# A nanobody against an acetolactate synthase-like protein, substitution by substitution

The surface this nanobody covered lay where several loops met two helices and the edge of a sheet, mixing glutamates with leucines, prolines and exposed backbone. It belonged to a thiamine pyrophosphate-dependent acetolactate synthase large subunit-like protein from Actinomycetota. All structures and binding effects described here were computed, and none was measured.

Target sequence: MRRAVLAQTIAELAPEHVVLTSLGTAGRAWRDHGGPNPTFYGSDPMGAAPGLALGAALARPDLEFLLLEGDGDLVMNLGSLLAVADATPANLRVIVFDNGRYETGGGQPLAAAGRADLAAIAAGAGWPAVRRLDRAASREEIRAAVGELLATPSGPALLVAEVDQEASPYGGPGEHSGAEARVIFQQELARWEATRTGMR

Starting nanobody: QVQLQESGGGLVQAGGSLRLSCAASGSTSIIKATGWYRQAPGKEREFVAGINILDITLYADSVKGRFTISRDNDTVYLQMNSLKPEDTAVYYCAAGRSLRMNWEAFYKYWGQGTQVTVSS

Co-folded model of the target and the binder:
């Protein structure tokens, strides 16, 4: 499927989630086609995104968290799947944008491309809810799969979505440094929380 | 601004049936899920059933196979069959902006409740 379609579907179905993205094209797709959600756009290092999302979910059990993960970022630290499963964060959902390439390296083929089953790896790591979404999925199938992931009564839960190998919009480091990205995210979250409280 | 109104509560003998209704009004397009909660005297409020805008349903284990949730436009129904005395409670309709149905903190809008009493 196109990354834009997946990002648009997530934005429709998840208006109340705090979003984290890994470094790469998942974060770009969310920036270009996503919602107004408070979002942390990951930069460096690669392989850190699941651990950061876990830390956020444990620190804020009153919020729902959605990690938009790249297959390259996940493969760089598969051990993070064990840590997340062990901690059992009920408020964490993960969508893997799986294209079989290192998107930050100019779209180079991933070393395990076509052989690694990331959904099976997550299930084997003890994740209670793991689903797949085929590259040829219709808009209705995409909407149903994202909806089922978000509606899962507990967590952690994972969706591996096969996305098209598009020309990468990423041409270098993230838009902001890690420190800048953190400050921007903290400010966005504070504003968003104040709005939610004031809506009472 | 969303307002919810429950109806269909009442007194019924054990083994009987009731159908609860939850009518939503106002800015109903923001609703992603609608759920039923219940509270018996001296107990914590508990999740009963939920339905979201994708017609995905969730039931508490205590009501599976006896209760059926459905929706039609801005109205959500709870068909309660094979009622037991332990089903006696005030039943609340709730609406939220998350597709996840069993997380009470994300239900922002609540009805006033309707009493269900199941006699022996």
């Amino acid at each position: 499927m196109r990354r834009a379609v997946l990002a648009q579907t997530i934005a429709e179905l998840a208006p109340e989630h705090v979003v984290l993205t890994s470094l790469g094209t998942a974060g770009r797709a969310w920036r270009d086609h996503g919602g107004p959600n408070p979002t942390f756009y990951g930069s460096d290092p690669m392989g850190a995104a699941p651990g950061l999302a876990l830390g956020a979910a444990l620190a804020r059990p009153d919020l729902e968290f959605l990690l938009l993960e790249g297959d390259g970022d996940l493969v760089m630290n598969l051990g993070s799947l064990l840590a997340v499963a062990d901690a059992t964060p009920a408020n964490l959902r993960v969508i893997v944008f799986d294209n079989g390439r290192y998107e930050t390296g100019g779209g180079q083929p991933l070393a395990a491309a076509g052989r690694a089953d990331l959904a099976a790896i997550a299930a084997g790591a003890g994740w209670p809810a793991v689903r797949r979404l085929d590259r040829a999925a219709s808009r209705e199938e995409i909407r149903a799969a994202v909806g089922e992931l978000l509606a899962t009564p507990s967590g952690p839960a994972l969706l591996v979505a096969e996305v098209d190998q598009e020309a990468s919009p990423y041409g270098g480091p993230g838009e902001h440094s890690g420190a800048e990205a953190r400050v921007i995210f903290q400010q966005e979250l504070a504003r968003w929380e104040a709005t939610r409280t004031g809506m009472r | 601004q969303v307002q919810l109104q429950e109806s269909g509560g009442g007194l019924v003998q054990a083994g009987g049936s009731l159908r609860l209704s939850c009518a939503a009004s106002g800015s109903t397009s923001i609703i992603k899920a609608t759920g039923w909660y219940r509270q018996a005297p001296g107990k914590e409020r508990e999740f009963v059933a939920g339905i979201n805008i994708l017609d995905i349903t969730l039931y508490a284990d205590s009501v599976k196979g006896r209760f059926t949730i459905s929706r039609d436009n801005d109205t959500v129904y709870l068909q309660m069959n094979s009622l037991k005395p332990e089903d006696t409670a005030v039943y609340y309709c709730a609406a939220g902006r998350s597709l996840r149905m069993n997380w009470e903190a994300f239900y922002k809008y609540w009805g006033q409740g309707t009493q269900v009493t199941v006699s022996s």

Numbering runs sequentially along each chain, with no antibody scheme applied. Every substitution was in the nanobody, and each variant was built on and compared with the reference, meaning the best design up to that point.

## 1. Asn102Gln

Asn102Gln made the modelled interaction much weaker. In CDR3, Asn102 had rested against the target's Pro153 and hydrogen-bonded to its backbone. Glutamine offered the same amide on a longer arm, yet the variant could not be placed reliably, suggesting that reach mattered here.

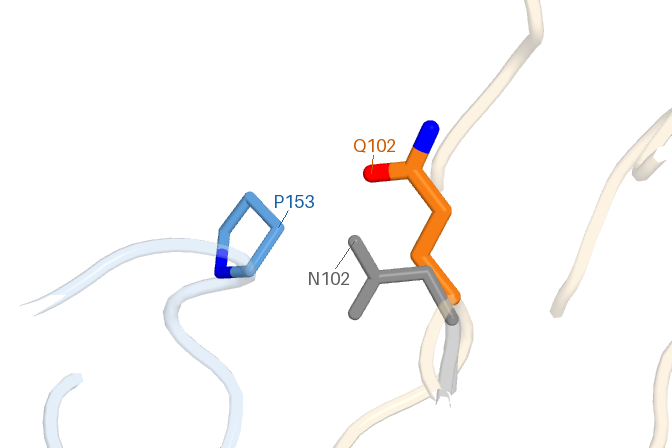
Asn102Gln beside target Pro153, with the old side chain gray, the new one orange and the target's residues blue. Throughout, dashed lines are the polar contacts of just the one model drawn; the description keeps to bonds found in a majority of the models.

## 2. Leu54Ile/Leu58Ala/Arg100Lys

Computed binding went down sharply with Leu54Ile/Leu58Ala/Arg100Lys. In CDR2, Leu54 had touched target Leu13 and Gly147, while Leu58 met Pro153. Arg100, in CDR3, had formed a salt bridge with target Glu64 and a hydrogen bond to the backbone of Ala90. Lysine kept the charge but lacked arginine's broad bonding group. No dependable pose emerged, and the three effects could not be separated.

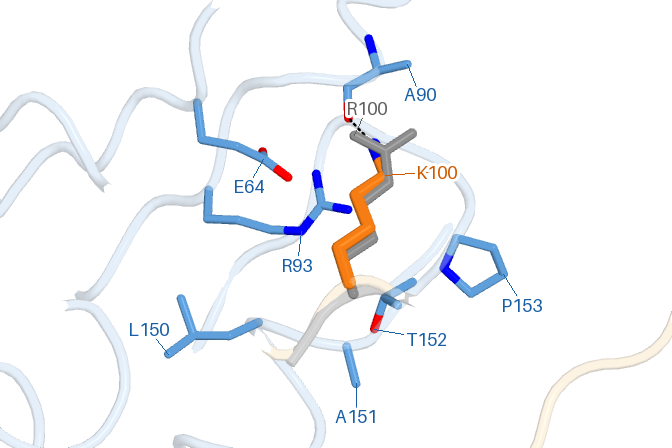
Arg100Lys among target residues including Glu64, Ala90 and Pro153.

## 3. Ser98Tyr

The predicted effect of Ser98Tyr was strongly negative. The small CDR3 serine had hydrogen-bonded to target Glu64. Tyrosine also has a hydroxyl, but its ring may have been too bulky for this spot, and the complex no longer had a well-defined arrangement.

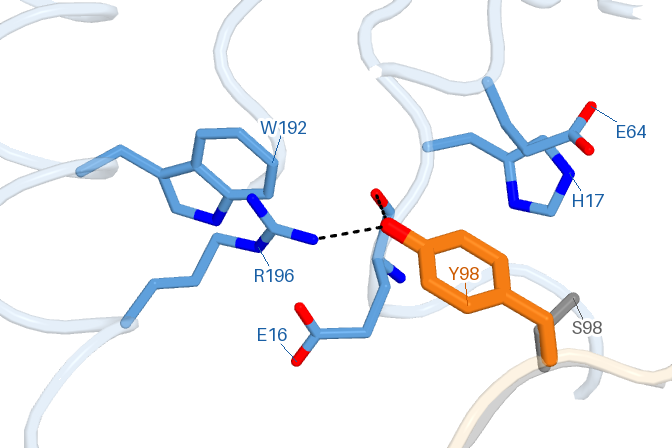
Ser98Tyr with target Glu16, His17, Glu64, Trp192 and Arg196.

## 4. Arg100Lys/Asn102Asp/Trp103Ala

With Arg100Lys/Asn102Asp/Trp103Ala, the modelled interaction became far weaker. These CDR3 changes altered the partner of target Glu64, removed the amide beside Pro153, and stripped away the ring that had lain against Pro61 and Asn91. Any of them could have contributed to the uncertain placement that followed.

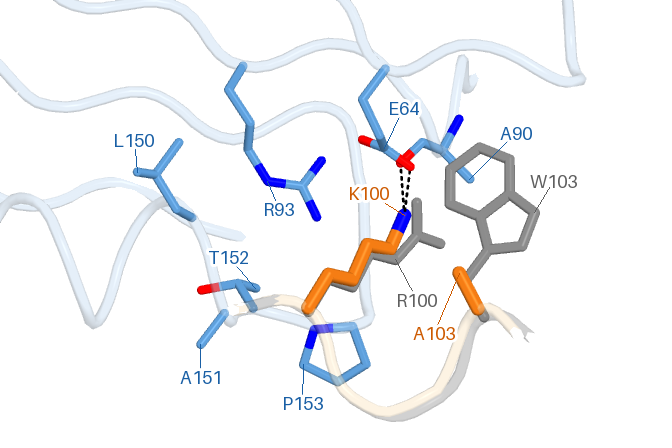
Arg100Lys and Trp103Ala, with target residues including Glu64, Ala90 and Pro153.

## 5. Leu58Asp/Trp103Asn/Phe106Arg

Computed binding went up with Leu58Asp/Trp103Asn/Phe106Arg. Asp58 still touched target Pro153. In place of tryptophan's surface contacts, Asn103 hydrogen-bonded to target Glu64 and the backbone of Pro61. Arg106 kept phenylalanine's contacts with target Leu63 and Glu64, adding a salt bridge to Glu16 and a hydrogen bond to the Asp62 backbone, although it sat near the like-charged Arg196.

Elsewhere, the nanobody's Arg100 gained a backbone-to-backbone hydrogen bond with Leu150, Ala105 met Asp62, and Ser98 lost its bond to Glu64. Polar side chains plausibly suited this acidic patch, but no single substitution could claim the gain. All three entered the reference.

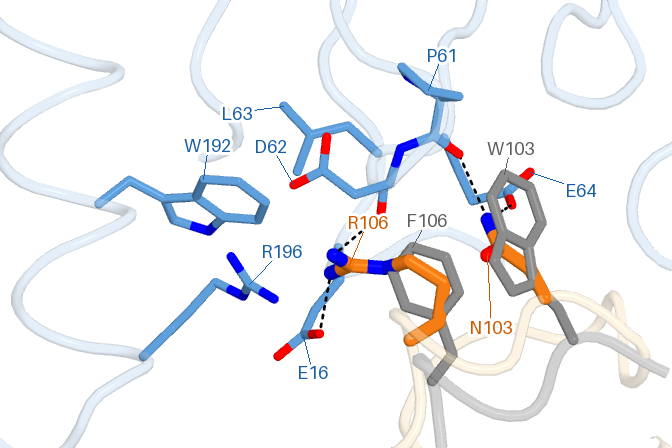
Phe106Arg and Trp103Asn near target Glu16, Pro61, Asp62, Leu63 and Glu64.

## 6. Leu54Lys/Ile56Thr/Arg97Ser

Leu54Lys/Ile56Thr/Arg97Ser had a large negative predicted effect. Leu54 and Ile56 of CDR2 had covered the target helix at Gly147, Glu148 and Ala151, and Arg97 of CDR3 had formed a salt bridge with Glu16. The variant gave up both nonpolar surface and that charge partner, which may together explain why it found no settled position.

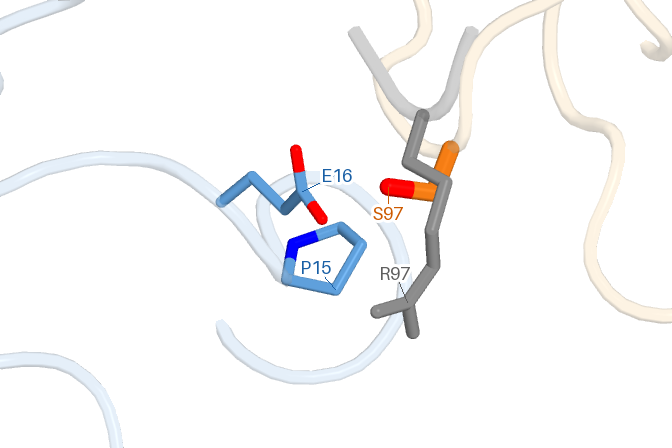
Arg97Ser near target Pro15 and Glu16, with the variant laid onto the earlier design's pose.

## 7. Asn52Gly

Asn52Gly sent computed binding steeply down and left the pose in doubt. Asn52 had only grazed target Ala151, so the contacts did not explain the loss. Glycine may have loosened CDR2.

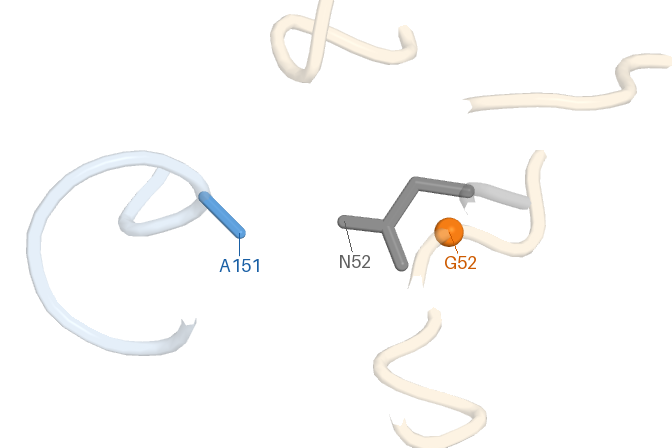
Asn52Gly next to target Ala151.

## 8. Leu99Asp

The modelled interaction was much weaker with Leu99Asp. This CDR3 leucine had nestled among target Leu13, Gly147, Leu150 and Ala151. A carboxylate there would have had to shed water with no compensating charge, a likely reason that no reliable complex was predicted.

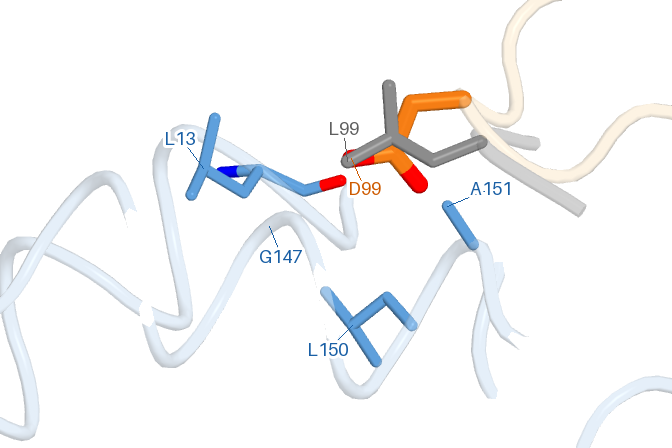
Leu99Asp among target Leu13, Gly147, Leu150 and Ala151, with the variant laid onto the earlier design's pose.

## 9. Arg106Trp

For Arg106Trp, the predicted effect was heavily negative, with no trustworthy pose. Tryptophan could not reproduce arginine's salt bridge to target Glu16, and its rigid ring may have fitted poorly against Leu63 and Glu64. Phenylalanine had been accommodated in the starting design, so aromatic character alone was probably not the explanation.

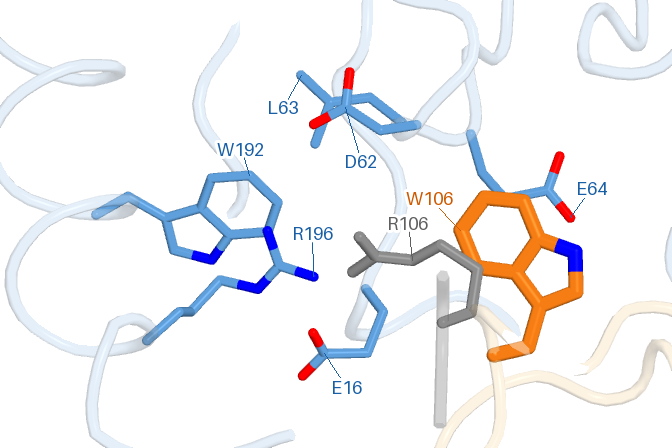
Arg106Trp with target Glu16, Asp62, Leu63, Glu64, Trp192 and Arg196.

## 10. Arg100His

Computed binding went far down with Arg100His. Arg100 had paired with target Glu64 while lying along Thr152 and Pro153, despite the nearby positive charge of Arg93. Histidine, shorter and mostly neutral, probably could not do both jobs, and the nanobody's placement became uncertain.

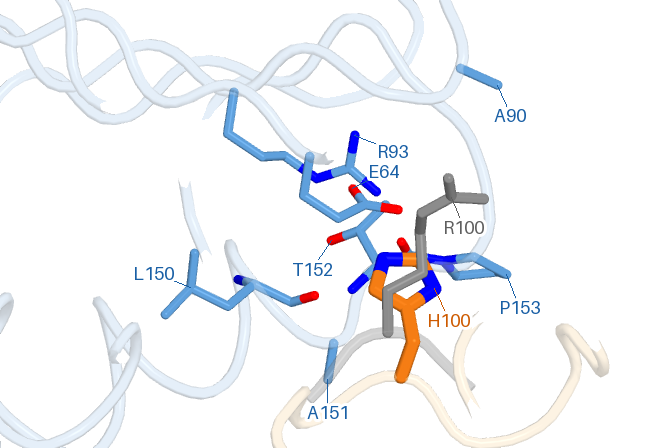
Arg100His among target residues including Glu64, Arg93, Thr152 and Pro153.

## 11. Ser29Asp

Ser29Asp made the modelled interaction stronger. Neither residue at this CDR1 position kept a consistent contact with the target, so the interface offered no direct explanation. An effect on loop shape or overall charge was possible. Asp29 was carried into the reference.

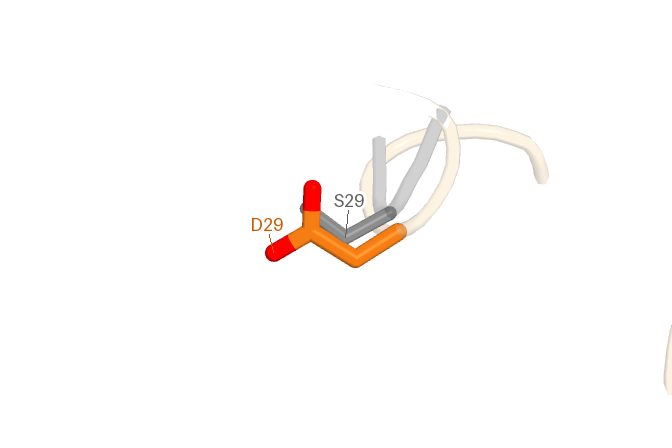
Ser29Asp, with no target residue close enough to be drawn.

## 12. Arg97His

The predicted effect of Arg97His was negative. Arginine had touched target Pro15 and formed a salt bridge with Glu16. Histidine still met Glu16 and hydrogen-bonded to it, but lost the charge pairing and the proline contact, suggesting that a long, positive side chain served better.

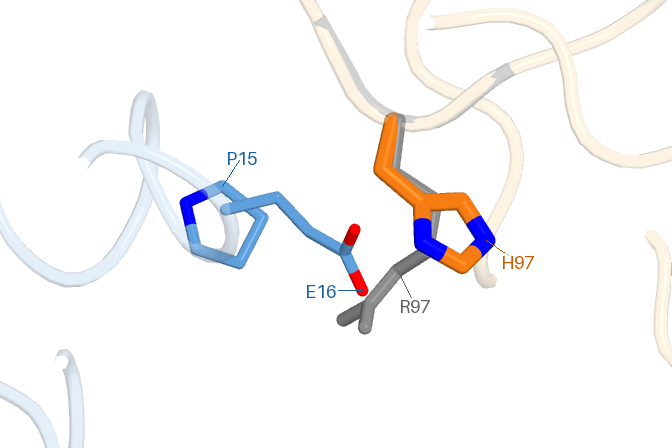
Arg97His beside target Pro15 and Glu16.

## 13. Leu99Ala/Asn103Gln/Arg106Tyr

Under Leu99Ala/Asn103Gln/Arg106Tyr, the modelled interaction weakened greatly. Alanine offered little to fill the hollow by target Leu13 and Leu150, glutamine lengthened the side chain that had bonded to Pro61 and Glu64, and tyrosine removed a charge partner for Glu16. Without a credible pose, their individual shares remained unknown.

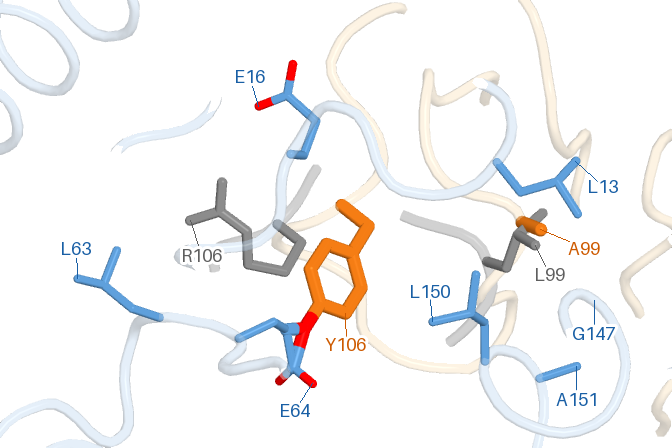
Arg106Tyr and Leu99Ala, with target residues including Leu13, Glu16, Glu64 and Leu150.

## 14. Ala105Asn/Arg106His/Lys108Asp

Ala105Asn/Arg106His/Lys108Asp brought computed binding down by a wide margin. Within CDR3, Asn105 only brushed target Asp62, where alanine had sat snugly. His106 touched and hydrogen-bonded to Glu64 but lost arginine's links to Glu16, Asp62 and Leu63. Asp108 gained a salt bridge with target Arg200.

Other contacts shifted too: the nanobody's Leu99 left Ala151, and Arg100 traded its backbone bond with Leu150 for a bond to Ala90. The new salt bridge at the edge apparently could not offset the losses.

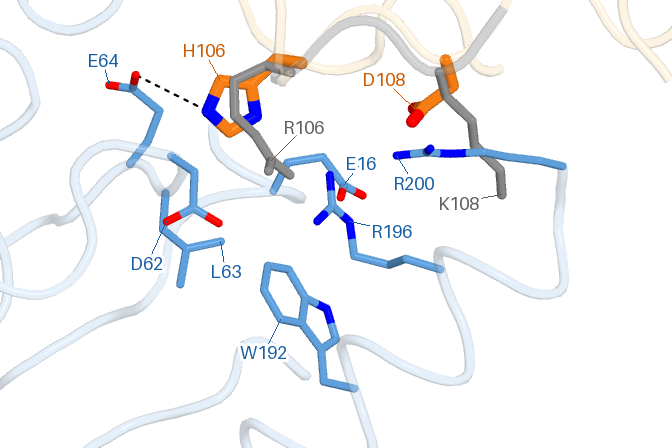
Arg106His and Lys108Asp near target residues including Glu16, Glu64, Arg196 and Arg200.

## 15. Asp58Ser/Asn103Tyr/Arg106Ser

The modelled interaction got weaker with Asp58Ser/Asn103Tyr/Arg106Ser. Ser58 no longer held target Pro153. Tyr103 hydrogen-bonded to the backbones of Pro61 and Asp62 and leaned on Glu64, while Ser106 scarcely reached Glu64 and left Glu16 behind. The nanobody's Ser98 regained its bond to Glu64, but Arg100 lost its salt bridge there. Losing these charge pairs was a plausible cause, though not an isolated one.

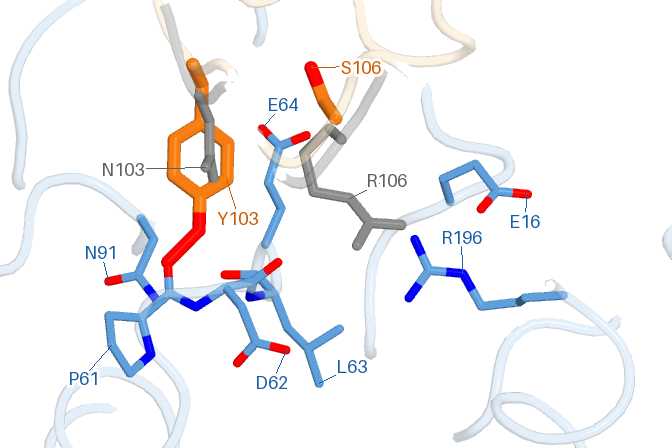
Asn103Tyr and Arg106Ser near target residues including Glu16, Pro61, Asp62 and Glu64.

## 16. Ile56Thr/Arg97Leu/Asn102Phe

Ile56Thr/Arg97Leu/Asn102Phe had a strongly negative predicted effect. Threonine offered less nonpolar surface to target Glu148 and Ala151, leucine could not pair with Glu16, and phenylalanine's side chain could not hydrogen-bond to the Pro153 backbone. The pose was unresolved, and any of these may have been responsible.

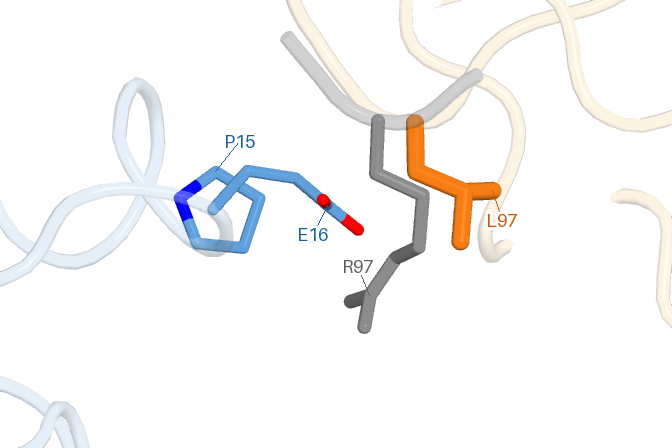
Arg97Leu beside target Pro15 and Glu16.

## 17. Lys32Tyr

With Lys32Tyr, computed binding went up. In CDR1, lysine had hydrogen-bonded to the backbone of target Glu12 and touched Pro15. Tyrosine did both and also lay against Leu13, while the nanobody's Arg100 gained a bond to the Pro153 backbone. The ring probably helped by covering more nonpolar surface while its hydroxyl preserved the hydrogen bond. Tyr32 joined the reference.

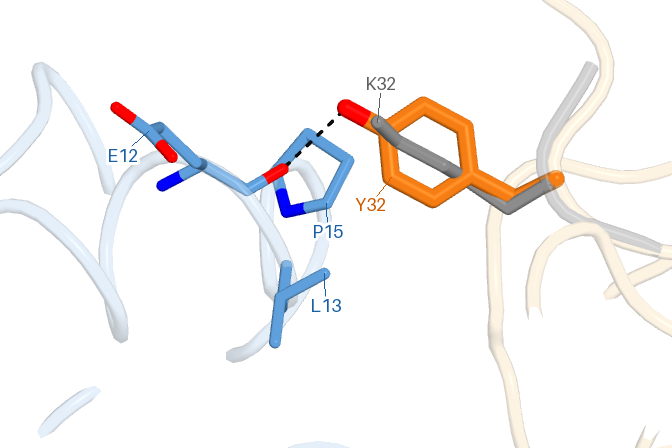
Lys32Tyr with target Glu12, Leu13 and Pro15.

## 18. Arg106Glu

Arg106Glu weakened the modelled interaction. Glutamate formed a salt bridge with target Arg196, but gave up arginine's bridge to Glu16 and brought a negative charge close to both Glu16 and Glu64. The nanobody's Asn103 also lost its bond to the Pro61 backbone. The acidic neighbours seemed to matter more than the basic one.

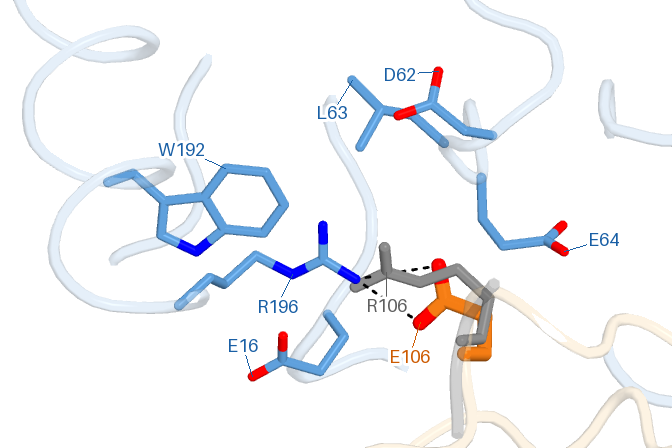
Arg106Glu among target residues including Glu16, Glu64 and Arg196.

## The design and its target

The best design was variant 17, carrying Ser29Asp/Lys32Tyr/Leu58Asp/Trp103Asn/Phe106Arg. Its modelled interaction was much stronger than that of the starting nanobody, and its interface was predicted with confidence.

Final nanobody: QVQLQESGGGLVQAGGSLRLSCAASGSTDIIYATGWYRQAPGKEREFVAGINILDITDYADSVKGRFTISRDNDTVYLQMNSLKPEDTAVYYCAAGRSLRMNNEARYKYWGQGTQVTVSS

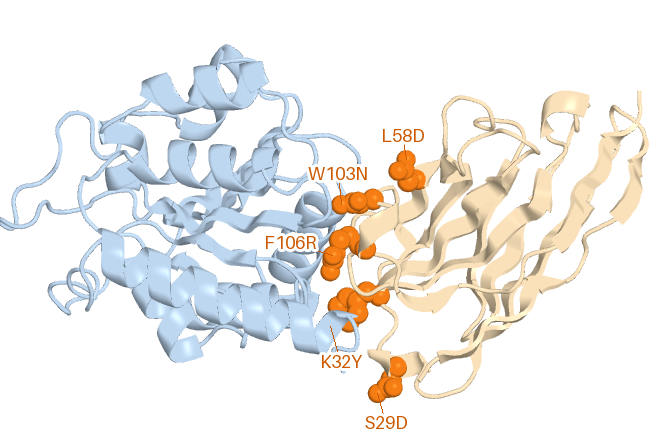
The whole final complex, with the target pale blue, the nanobody pale orange and side chains that differ from the start as orange spheres.

The predictions favored a CDR3 with long, positive side chains facing the target's glutamates: Arg97 and Arg106 toward Glu16, and Arg100 toward Glu64. They also favored nonpolar Leu99 in the hollow formed by target Leu13, Gly147, Leu150 and Ala151, with CDR1's Tyr32 covering Leu13 and Pro15 while bonding to the Glu12 backbone.

Short amides suited the exposed target backbone, with Asn102 at Pro153 and Asn103 at Pro61, though the evidence for Asn103 came only from combined changes. The same caveat applied to CDR2's Leu54, Ile56 and Asp58. Asp29 was favored for reasons the contacts did not reveal.

The predictions argued against a negative charge at nanobody position 99 or 106, a bulky ring at 98, tryptophan at 106, histidine in place of the interface arginines, a longer amide at 102 and glycine at 52.